The binder covers a patch of strands and loops on its target, a DUF1707 domain-containing protein. It is a largely basic surface, rich in lysine and arginine, with histidine and tyrosine in the loops.

Target sequence: MSNDLPDLRASHVDRDRVVDTLRVAAGDGRLDAEELDMRLERALSAKTLSELAELTTDLPSAPAAQGKDVLVVEQHGGKFVREGRWTVPARIELRTQECRVTLDFTHAVITSDVLRIETDMTHGKLVFVGSPDFTMDTDGLNLTYSKLKLRPKRTAAEPRLRVELVGKLLHAKVVERRK

Starting binder, a helical miniprotein of 73 residues: GEEEEFFEEFKELMKRILKIWREPDDDSPEDIIEDVYPFYLYFRDKLKKKSDDDEFVERIAERLKKAIEEYLQ

Modelled complex:
Amino acid sequence: MSNDLPDLRASHVDRDRVVDTLRVAAGDGRLDAEELDMRLERALSAKTLSELAELTTDLPSAPAAQGKDVLVVEQHGGKFVREGRWTVPARIELRTQECRVTLDFTHAVITSDVLRIETDMTHGKLVFVGSPDFTMDTDGLNLTYSKLKLRPKRTAAEPRLRVELVGKLLHAKVVERRK
Amino acid sequence: GEEEEFFEEFKELMKRILKIWREPDDDSPEDIIEDVYPFYLYFRDKLKKKSDDDEFVERIAERLKKAIEEYLQ
């Protein structure tokens, strides 16, 4: 076994995060246009997480940047809605009880190819709207007295978004609706 | 008694959750039955955990089904 293990390979999401960090840094005046272009080219050709990390080591990493990639919904009762021209994060964490959560993608800004939704939902409902060309991967869900009413998997070659649903559902319903 | 408290718990839970689950334009009668079935299973399994008496469990299960029918009216 070699002592020199290869780095983890970068995903599209990893690359997009670096690209966003670089563009913010340019907007803040930390990078000029020439350096921004150079680092963007390197980010698009990077194959490993180490190569991507090198591009942002001298730039600030704020807690809000990590918060921008994650939407956390912690709610008891009522409704939570995302609709209109909202930016879809890389990850959504649902920690809800007796809550109806609606994610309407009809006009959403989709900046990544994967959305991971981590559920801890009890006595509630999760509604997807406007997702005709999404793939929904539910293999990671632990269902307890819960129901999924989703469209069958599509065999589209390039879906707009791959949604990974994982976590736990107790007395919860997940449904996909047309607009 | 204890049995009546069990049925009141079932009815209250079912009503609260189905209000969250159902839409005015969502459901055929068959969809509504499918939505209610998980609540029936939860309470039946809860009952089986409390009692080894098969006759008692079966009687209470029939009461659960009847409560569901009353809700659907």

The structures and effects described here are all computed predictions, not measurements. Every mutation is in the binder, and residues numbered 98 or higher belong to the target. Each step is made on the best design so far and compared with it.

## Step 1: Position 39

Phe39 to Gln appears detrimental to predicted binding. Phe39, in helix 2, has no steady target contact at this stage, yet the variant cannot be placed with confidence. The ring may support the binder's own packing. We keep Phe.

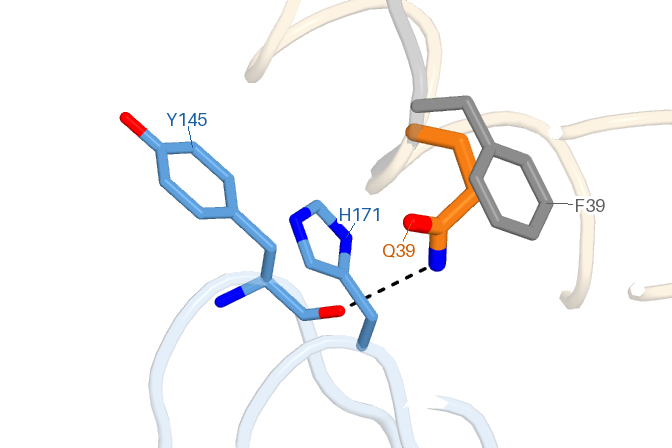
Phe39 to Gln near the target's Tyr145 and His171, with the old side chain gray, the new one orange and target residues blue. These views use one predicted model apiece and draw its polar contacts as dashes; some don't hold up in repeat predictions, and the text doesn't count them.

## Step 2: Positions 23, 27 and 38

It would seem that Glu23 to Pro, Asp27 to Lys and Pro38 to Thr together leave predicted affinity far lower, with no reliable docking. In the binder's loop, Glu23 had salt bridges to Arg100 and Arg177, while Asp27 had no steady partner. Pro38, in helix 2, rested on Tyr145. Making the loop less acidic beside a basic surface is a plausible cause, but no single mutation can be blamed. All three are dropped.

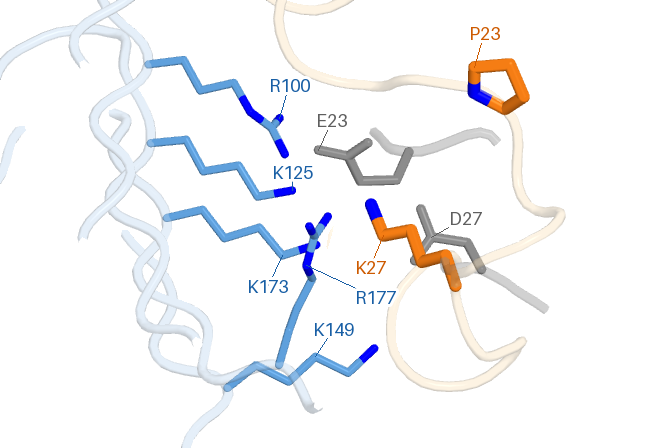
Glu23 to Pro and Asp27 to Lys, laid onto the earlier pose, with the target's Arg100, Lys125, Lys149 and Arg177.

## Step 3: Position 17

Ile17 to Phe seems to diminish predicted affinity sharply. Ile17, in helix 1, lies against His123, and with Phe no convincing complex emerges. The ring is probably too bulky for this spot, and Ile stays.

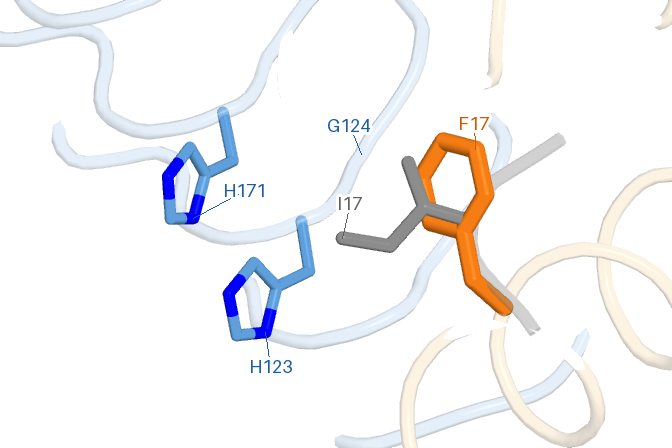
Ile17 to Phe beside the target's His123, Gly124 and His171.

## Step 4: Position 20

Our model estimates that Ile20 to Glu greatly diminishes binding. Ile20, in helix 1, nestles against Glu98, Arg100 and Gly124, and its backbone hydrogen-bonds to Arg100. The variant has no dependable placement, perhaps because a carboxylate would be partly buried next to the acidic Glu98. We keep Ile.

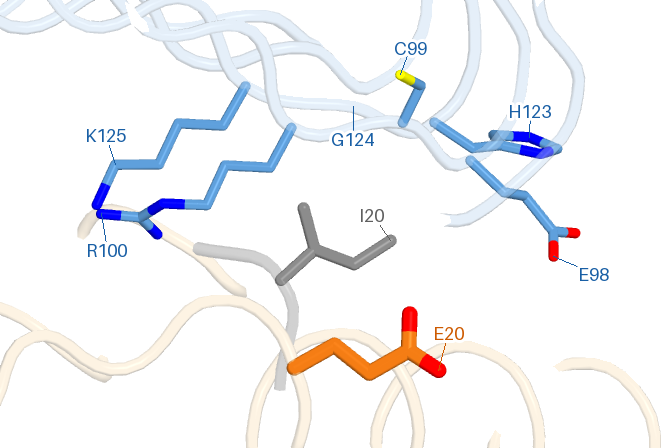
Ile20 to Glu, laid onto the earlier pose, with the target's Glu98, Arg100 and Gly124.

## Step 5: Position 13

As a result of Leu13 to Gln, predicted affinity decreases. Leu13, in helix 1, only grazes His123 and His171, but without it the docking becomes uncertain. Its nonpolar bulk may help position the helix, and it stays.

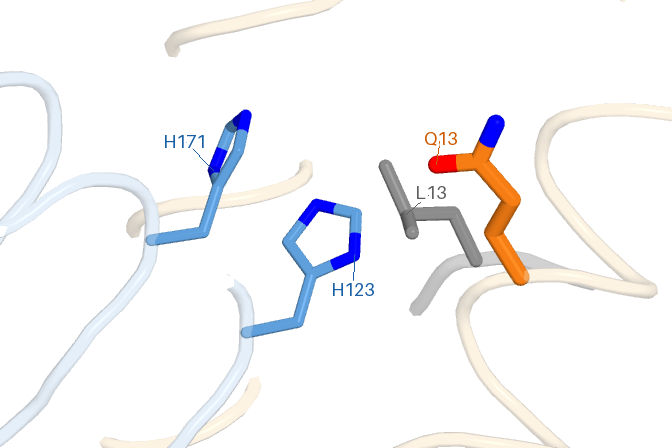
Leu13 to Gln near the target's His123 and His171.

## Step 6: Positions 31, 41 and 47

On this prediction, Asp31 to Glu, Leu41 to Asn and Leu47 to Ala, all in helix 2, would together make binding stronger. Glu31 keeps the salt bridge to Lys149, packs against that lysine and also reaches Lys173. Asn41 touches Tyr145 as Leu did, and position 47 has no steady contact either way. The longer acid is an attractive explanation, though it is not tested alone. All three are carried forward.

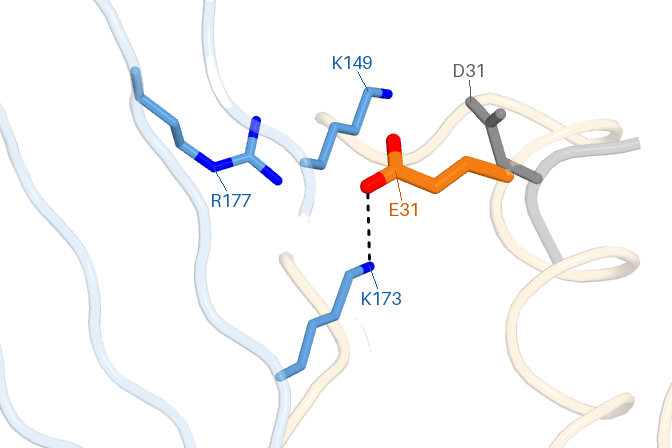
Asp31 to Glu with the target's Lys149, Lys173 and Arg177.

## Step 7: Position 13

Leu13 to Val appears strongly detrimental to predicted binding. The light contact with His123 and His171 disappears, and a new salt bridge from Asp26 to Arg177 does not compensate. Taken with the Gln result, this suggests the position needs both reach and nonpolar character, although so faint a contact hardly explains the size of the loss. Leu stays.

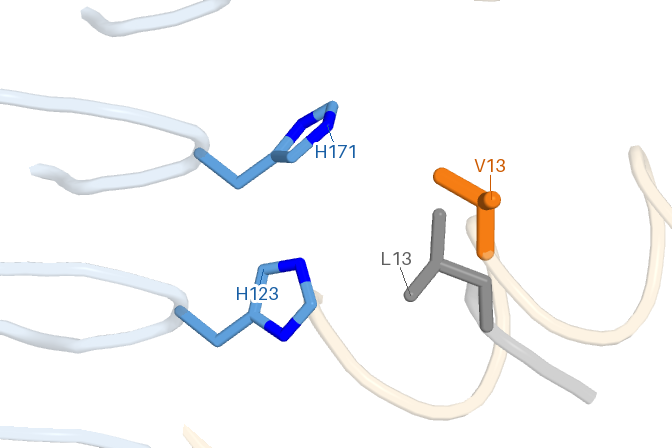
Leu13 to Val near the target's His123 and His171.

## Step 8: Position 38

It would seem that Pro38 to Ile leaves modelled affinity higher. Pro touched only Tyr145, whereas Ile lies against both Tyr145 and Lys147. Elsewhere, Glu23 settles against Lys125 and Asn41 leaves Tyr145. The larger nonpolar side chain probably covers the ring and the lysine's aliphatic stem better, and removing proline may also steady helix 2. Ile38 is carried forward.

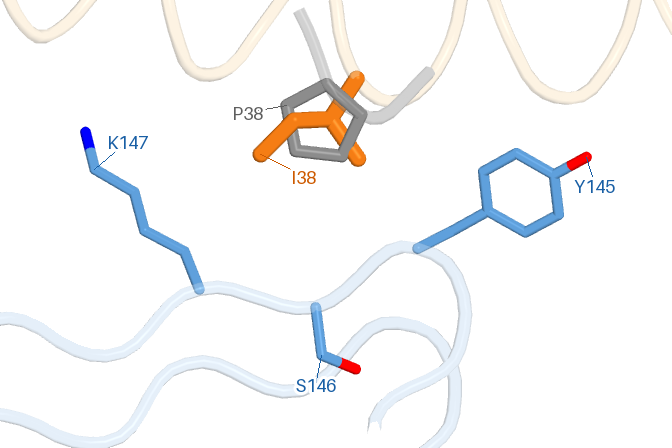
Pro38 to Ile with the target's Tyr145, Ser146 and Lys147.

## Step 9: Position 17

Ile17 to Val seems to enhance predicted affinity. Both residues sit against His123, so the contacts alone do not explain the gain. Given the result with Phe, I suspect space is tight and losing one carbon lets helix 1 seat more comfortably. Val17 joins the best design so far.

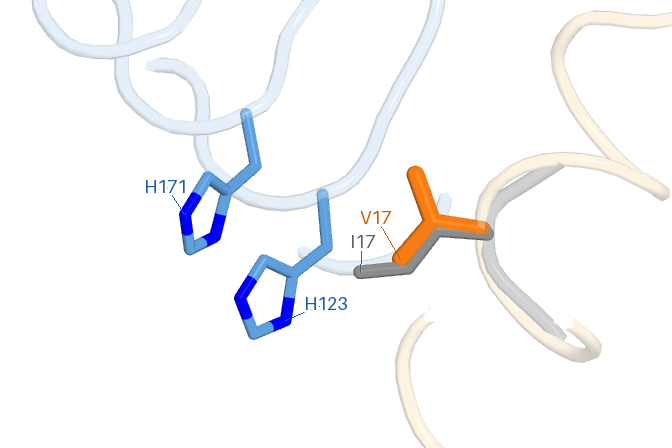
Ile17 to Val beside the target's His123 and His171.

## Step 10: Position 20

Our model estimates that Ile20 to Met diminishes binding. Met keeps Ile's contacts and adds Cys99 and Lys125. Nearby, Arg22 gains a backbone hydrogen bond to Lys125, and Asp26 and Asp27 engage Lys149. More contacts need not mean a better fit: flexible Met may simply be less well suited here than compact, branched Ile, which we keep.

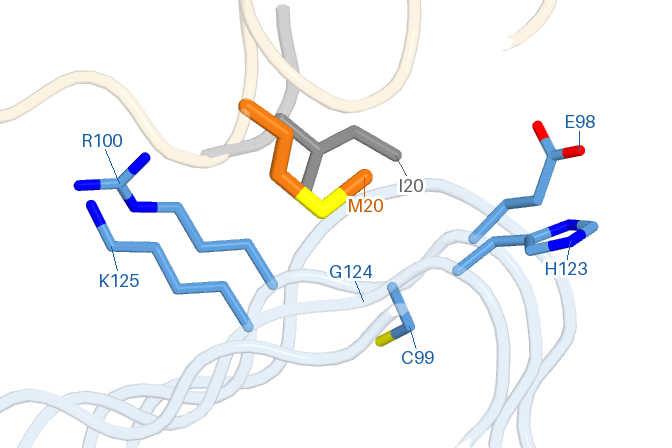
Ile20 to Met among the target's Glu98, Cys99, Arg100, Gly124 and Lys125.

## Step 11: Position 67

With Ala67 to Val, predicted affinity holds. The position is in helix 3, and neither side chain has a steady contact with the target, so little effect is unsurprising. Ala stays.

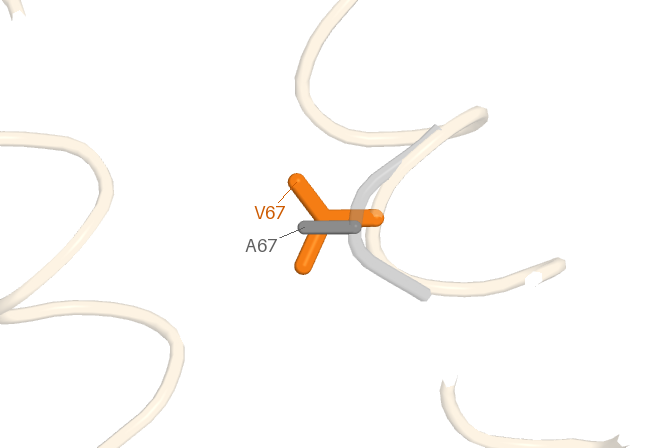
Ala67 to Val, with no target residue close enough to be drawn.

## Step 12: Positions 23, 35 and 42

On this prediction, Glu23 to Leu, Asp35 to Phe and Tyr42 to Phe would together make binding far weaker, and no trustworthy pose remains. Glu23 paired with Arg100, Lys125 and Arg177. In helix 2, Asp35 paired with Lys147 and Lys173, while Tyr42 lay against Tyr145 and His171. Replacing two acids with greasy side chains probably leaves those basic groups poorly compensated, though the lost tyrosine hydroxyl could matter too. None is kept.

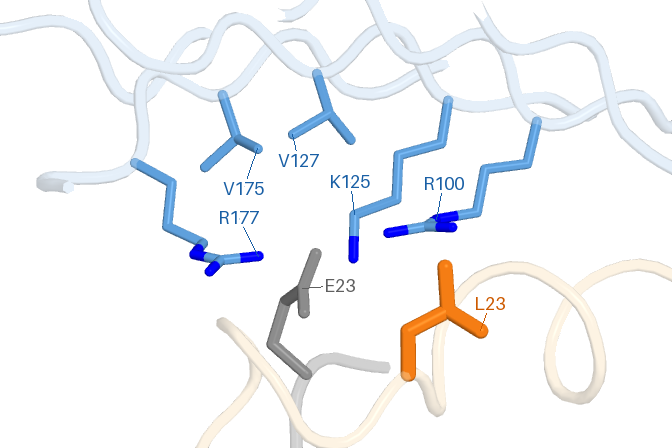
Glu23 to Leu with the target's Arg100, Lys125 and Arg177.

## Step 13: Position 26

Asp26 to Glu appears inconsequential for predicted binding. This loop aspartate only brushes Lys149 and Arg177, while the longer Glu forms a salt bridge with Arg177. An ion pair on a loop may gain little over hydration by water. Asp stays.

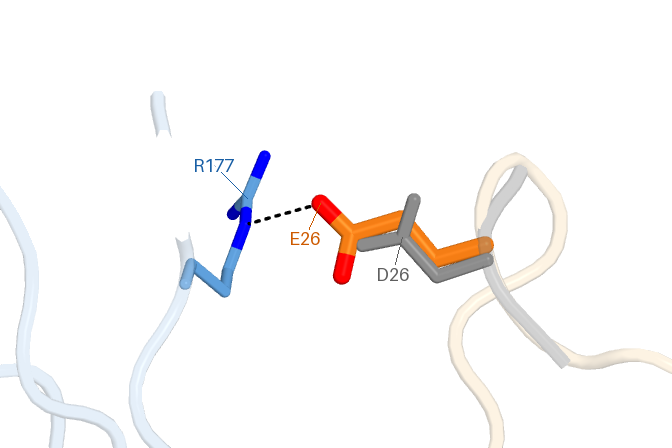
Asp26 to Glu beside the target's Arg177.

## Step 14: Position 23

It would seem that Glu23 to Gln leaves computed affinity about where it was. The salt bridges to Arg100, Lys125 and Arg177 give way to a hydrogen bond with Arg100 and packing against Arg177. Meanwhile Asp25 pairs with Arg177, Asp26 pairs with Lys149, and Arg22 makes a backbone hydrogen bond to Arg100. The charge at 23 looks dispensable, perhaps because neighboring acids take over. With no gain, Glu stays.

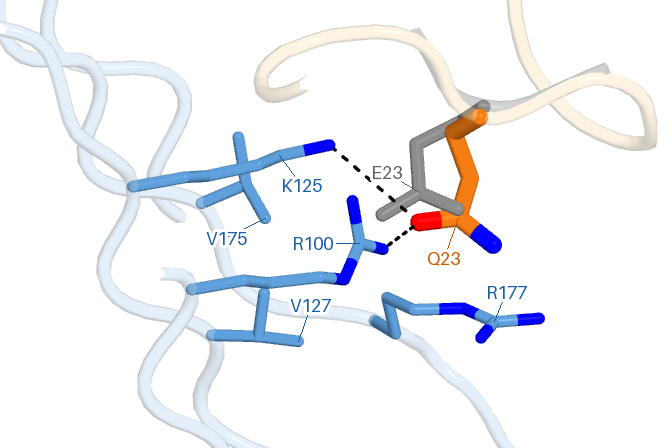
Glu23 to Gln with the target's Arg100, Lys125 and Arg177.

## Step 15: Positions 20, 39 and 55

Ile20 to Met, Phe39 to Gln and Glu55 to Gly together seem to diminish predicted affinity severely. Met20 again reaches Cys99 and Lys125, but the backbone bond to Arg100 is gone. Phe39 by now rests against His171, and Gln hydrogen-bonds to it instead. Trp21 gains contacts with Ser146, Lys147 and His171, while Leu13 and Val17 leave His123 and Arg16 stops packing against Glu98, suggesting that helix 1 shifts.

Met20 and Gln39 were each unfavorable alone. Position 55 has no steady target contact, but glycine could loosen helix 3. All three are dropped.

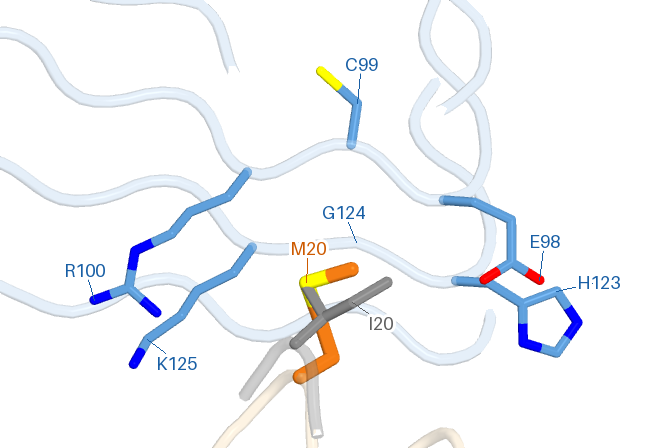
Ile20 to Met with the target's Glu98, Arg100, His123 and Lys125.

## Step 16: Positions 12, 20 and 28

Our model estimates that Glu12 to Ser, Ile20 to Met and Ser28 to Thr together leave binding essentially unchanged. Met20 makes its broader set of contacts, with its backbone now bonded to Lys125 instead of Arg100. Trp21 and Arg22 gain backbone bonds to Lys173 and Lys125, Glu23 trades its Arg100 salt bridge for contact with Val175, and Glu31 packs less against Lys149.

Neither position 12, in helix 1, nor position 28, in the loop, steadily touches the target. They may offset Met's cost indirectly, but the contacts do not show how. None is kept.

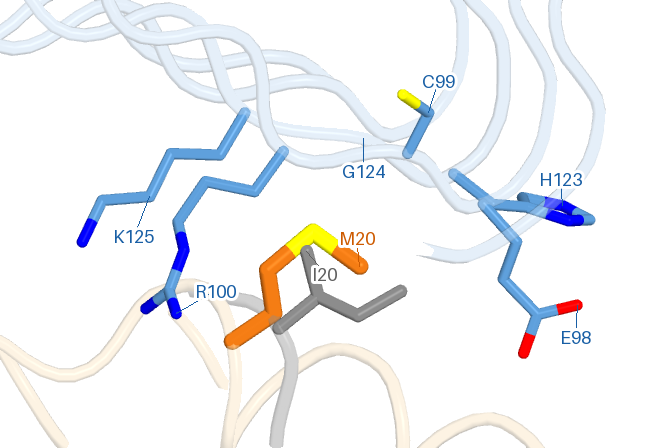
Ile20 to Met with the target's Cys99, Arg100, Gly124 and Lys125.

## Step 17: Position 17

As a result of Val17 to Gln, predicted affinity decreases. Gln hydrogen-bonds to His123 and touches His171, and Trp21 gains a bond to the His171 backbone. However, Leu13 loses its packing on His123, Ile20 on Arg100, and Phe39 on His171. The longer polar side chain probably disturbs its neighbors, consistent with a preference for something small and nonpolar. Val stays.

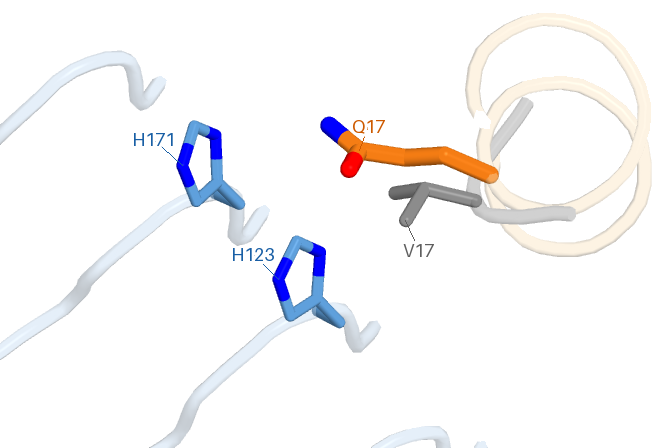
Val17 to Gln beside the target's His123 and His171.

## What this target wants

The best design overall comes from step 9 and carries Ile17 to Val, Asp31 to Glu, Pro38 to Ile, Leu41 to Asn and Leu47 to Ala. It is predicted to bind far better than the start, with a confidently modelled interface.

Final sequence: GEEEEFFEEFKELMKRVLKIWREPDDDSPEEIIEDVYIFYNYFRDKAKKKSDDDEFVERIAERLKKAIEEYLQ

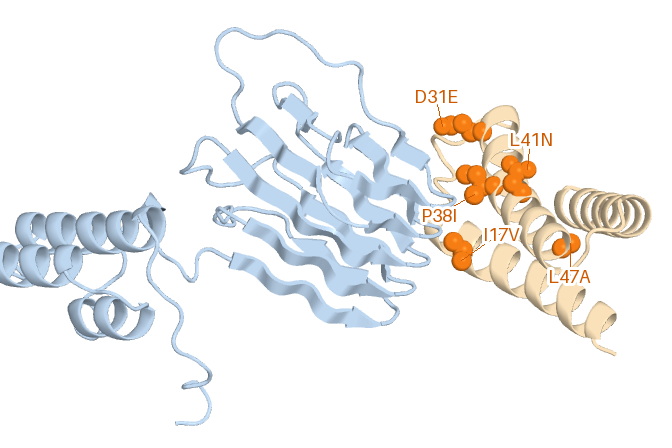
The final complex, with the target pale blue, the binder pale orange and side chains that differ from the start as orange spheres.

The predictions favor closely fitted nonpolar side chains on helix 1: Leu13 and a small Val17 against His123, and Ile20 against Glu98, Arg100 and Gly124. Arg16 pairs with Glu98, and Trp21 lies against His171, Ala172 and Lys173 while hydrogen-bonding to Gly124 and Lys125, though neither is ever mutated.

On helix 2, they favor Ile38 against Tyr145 and Lys147, and aromatic Phe39 against His171. Tyr42 touches both Tyr145 and His171, and Asp45 hydrogen-bonds to Tyr145. Acids at 31, 34 and 35 meet Lys149, Lys147 and Lys173, while position 23 accepts either Glu or Gln opposite Arg100 and Arg177.

The predictions argue against shortening Leu13, adding bulk at 17, putting polar groups at 13, 17 or 39, and placing an acid at 20, where Met also brings no benefit. Replacing several polar interface residues with hydrophobic ones at once looks costly, and an extra salt bridge or hydrogen bond is no assurance of better predicted binding.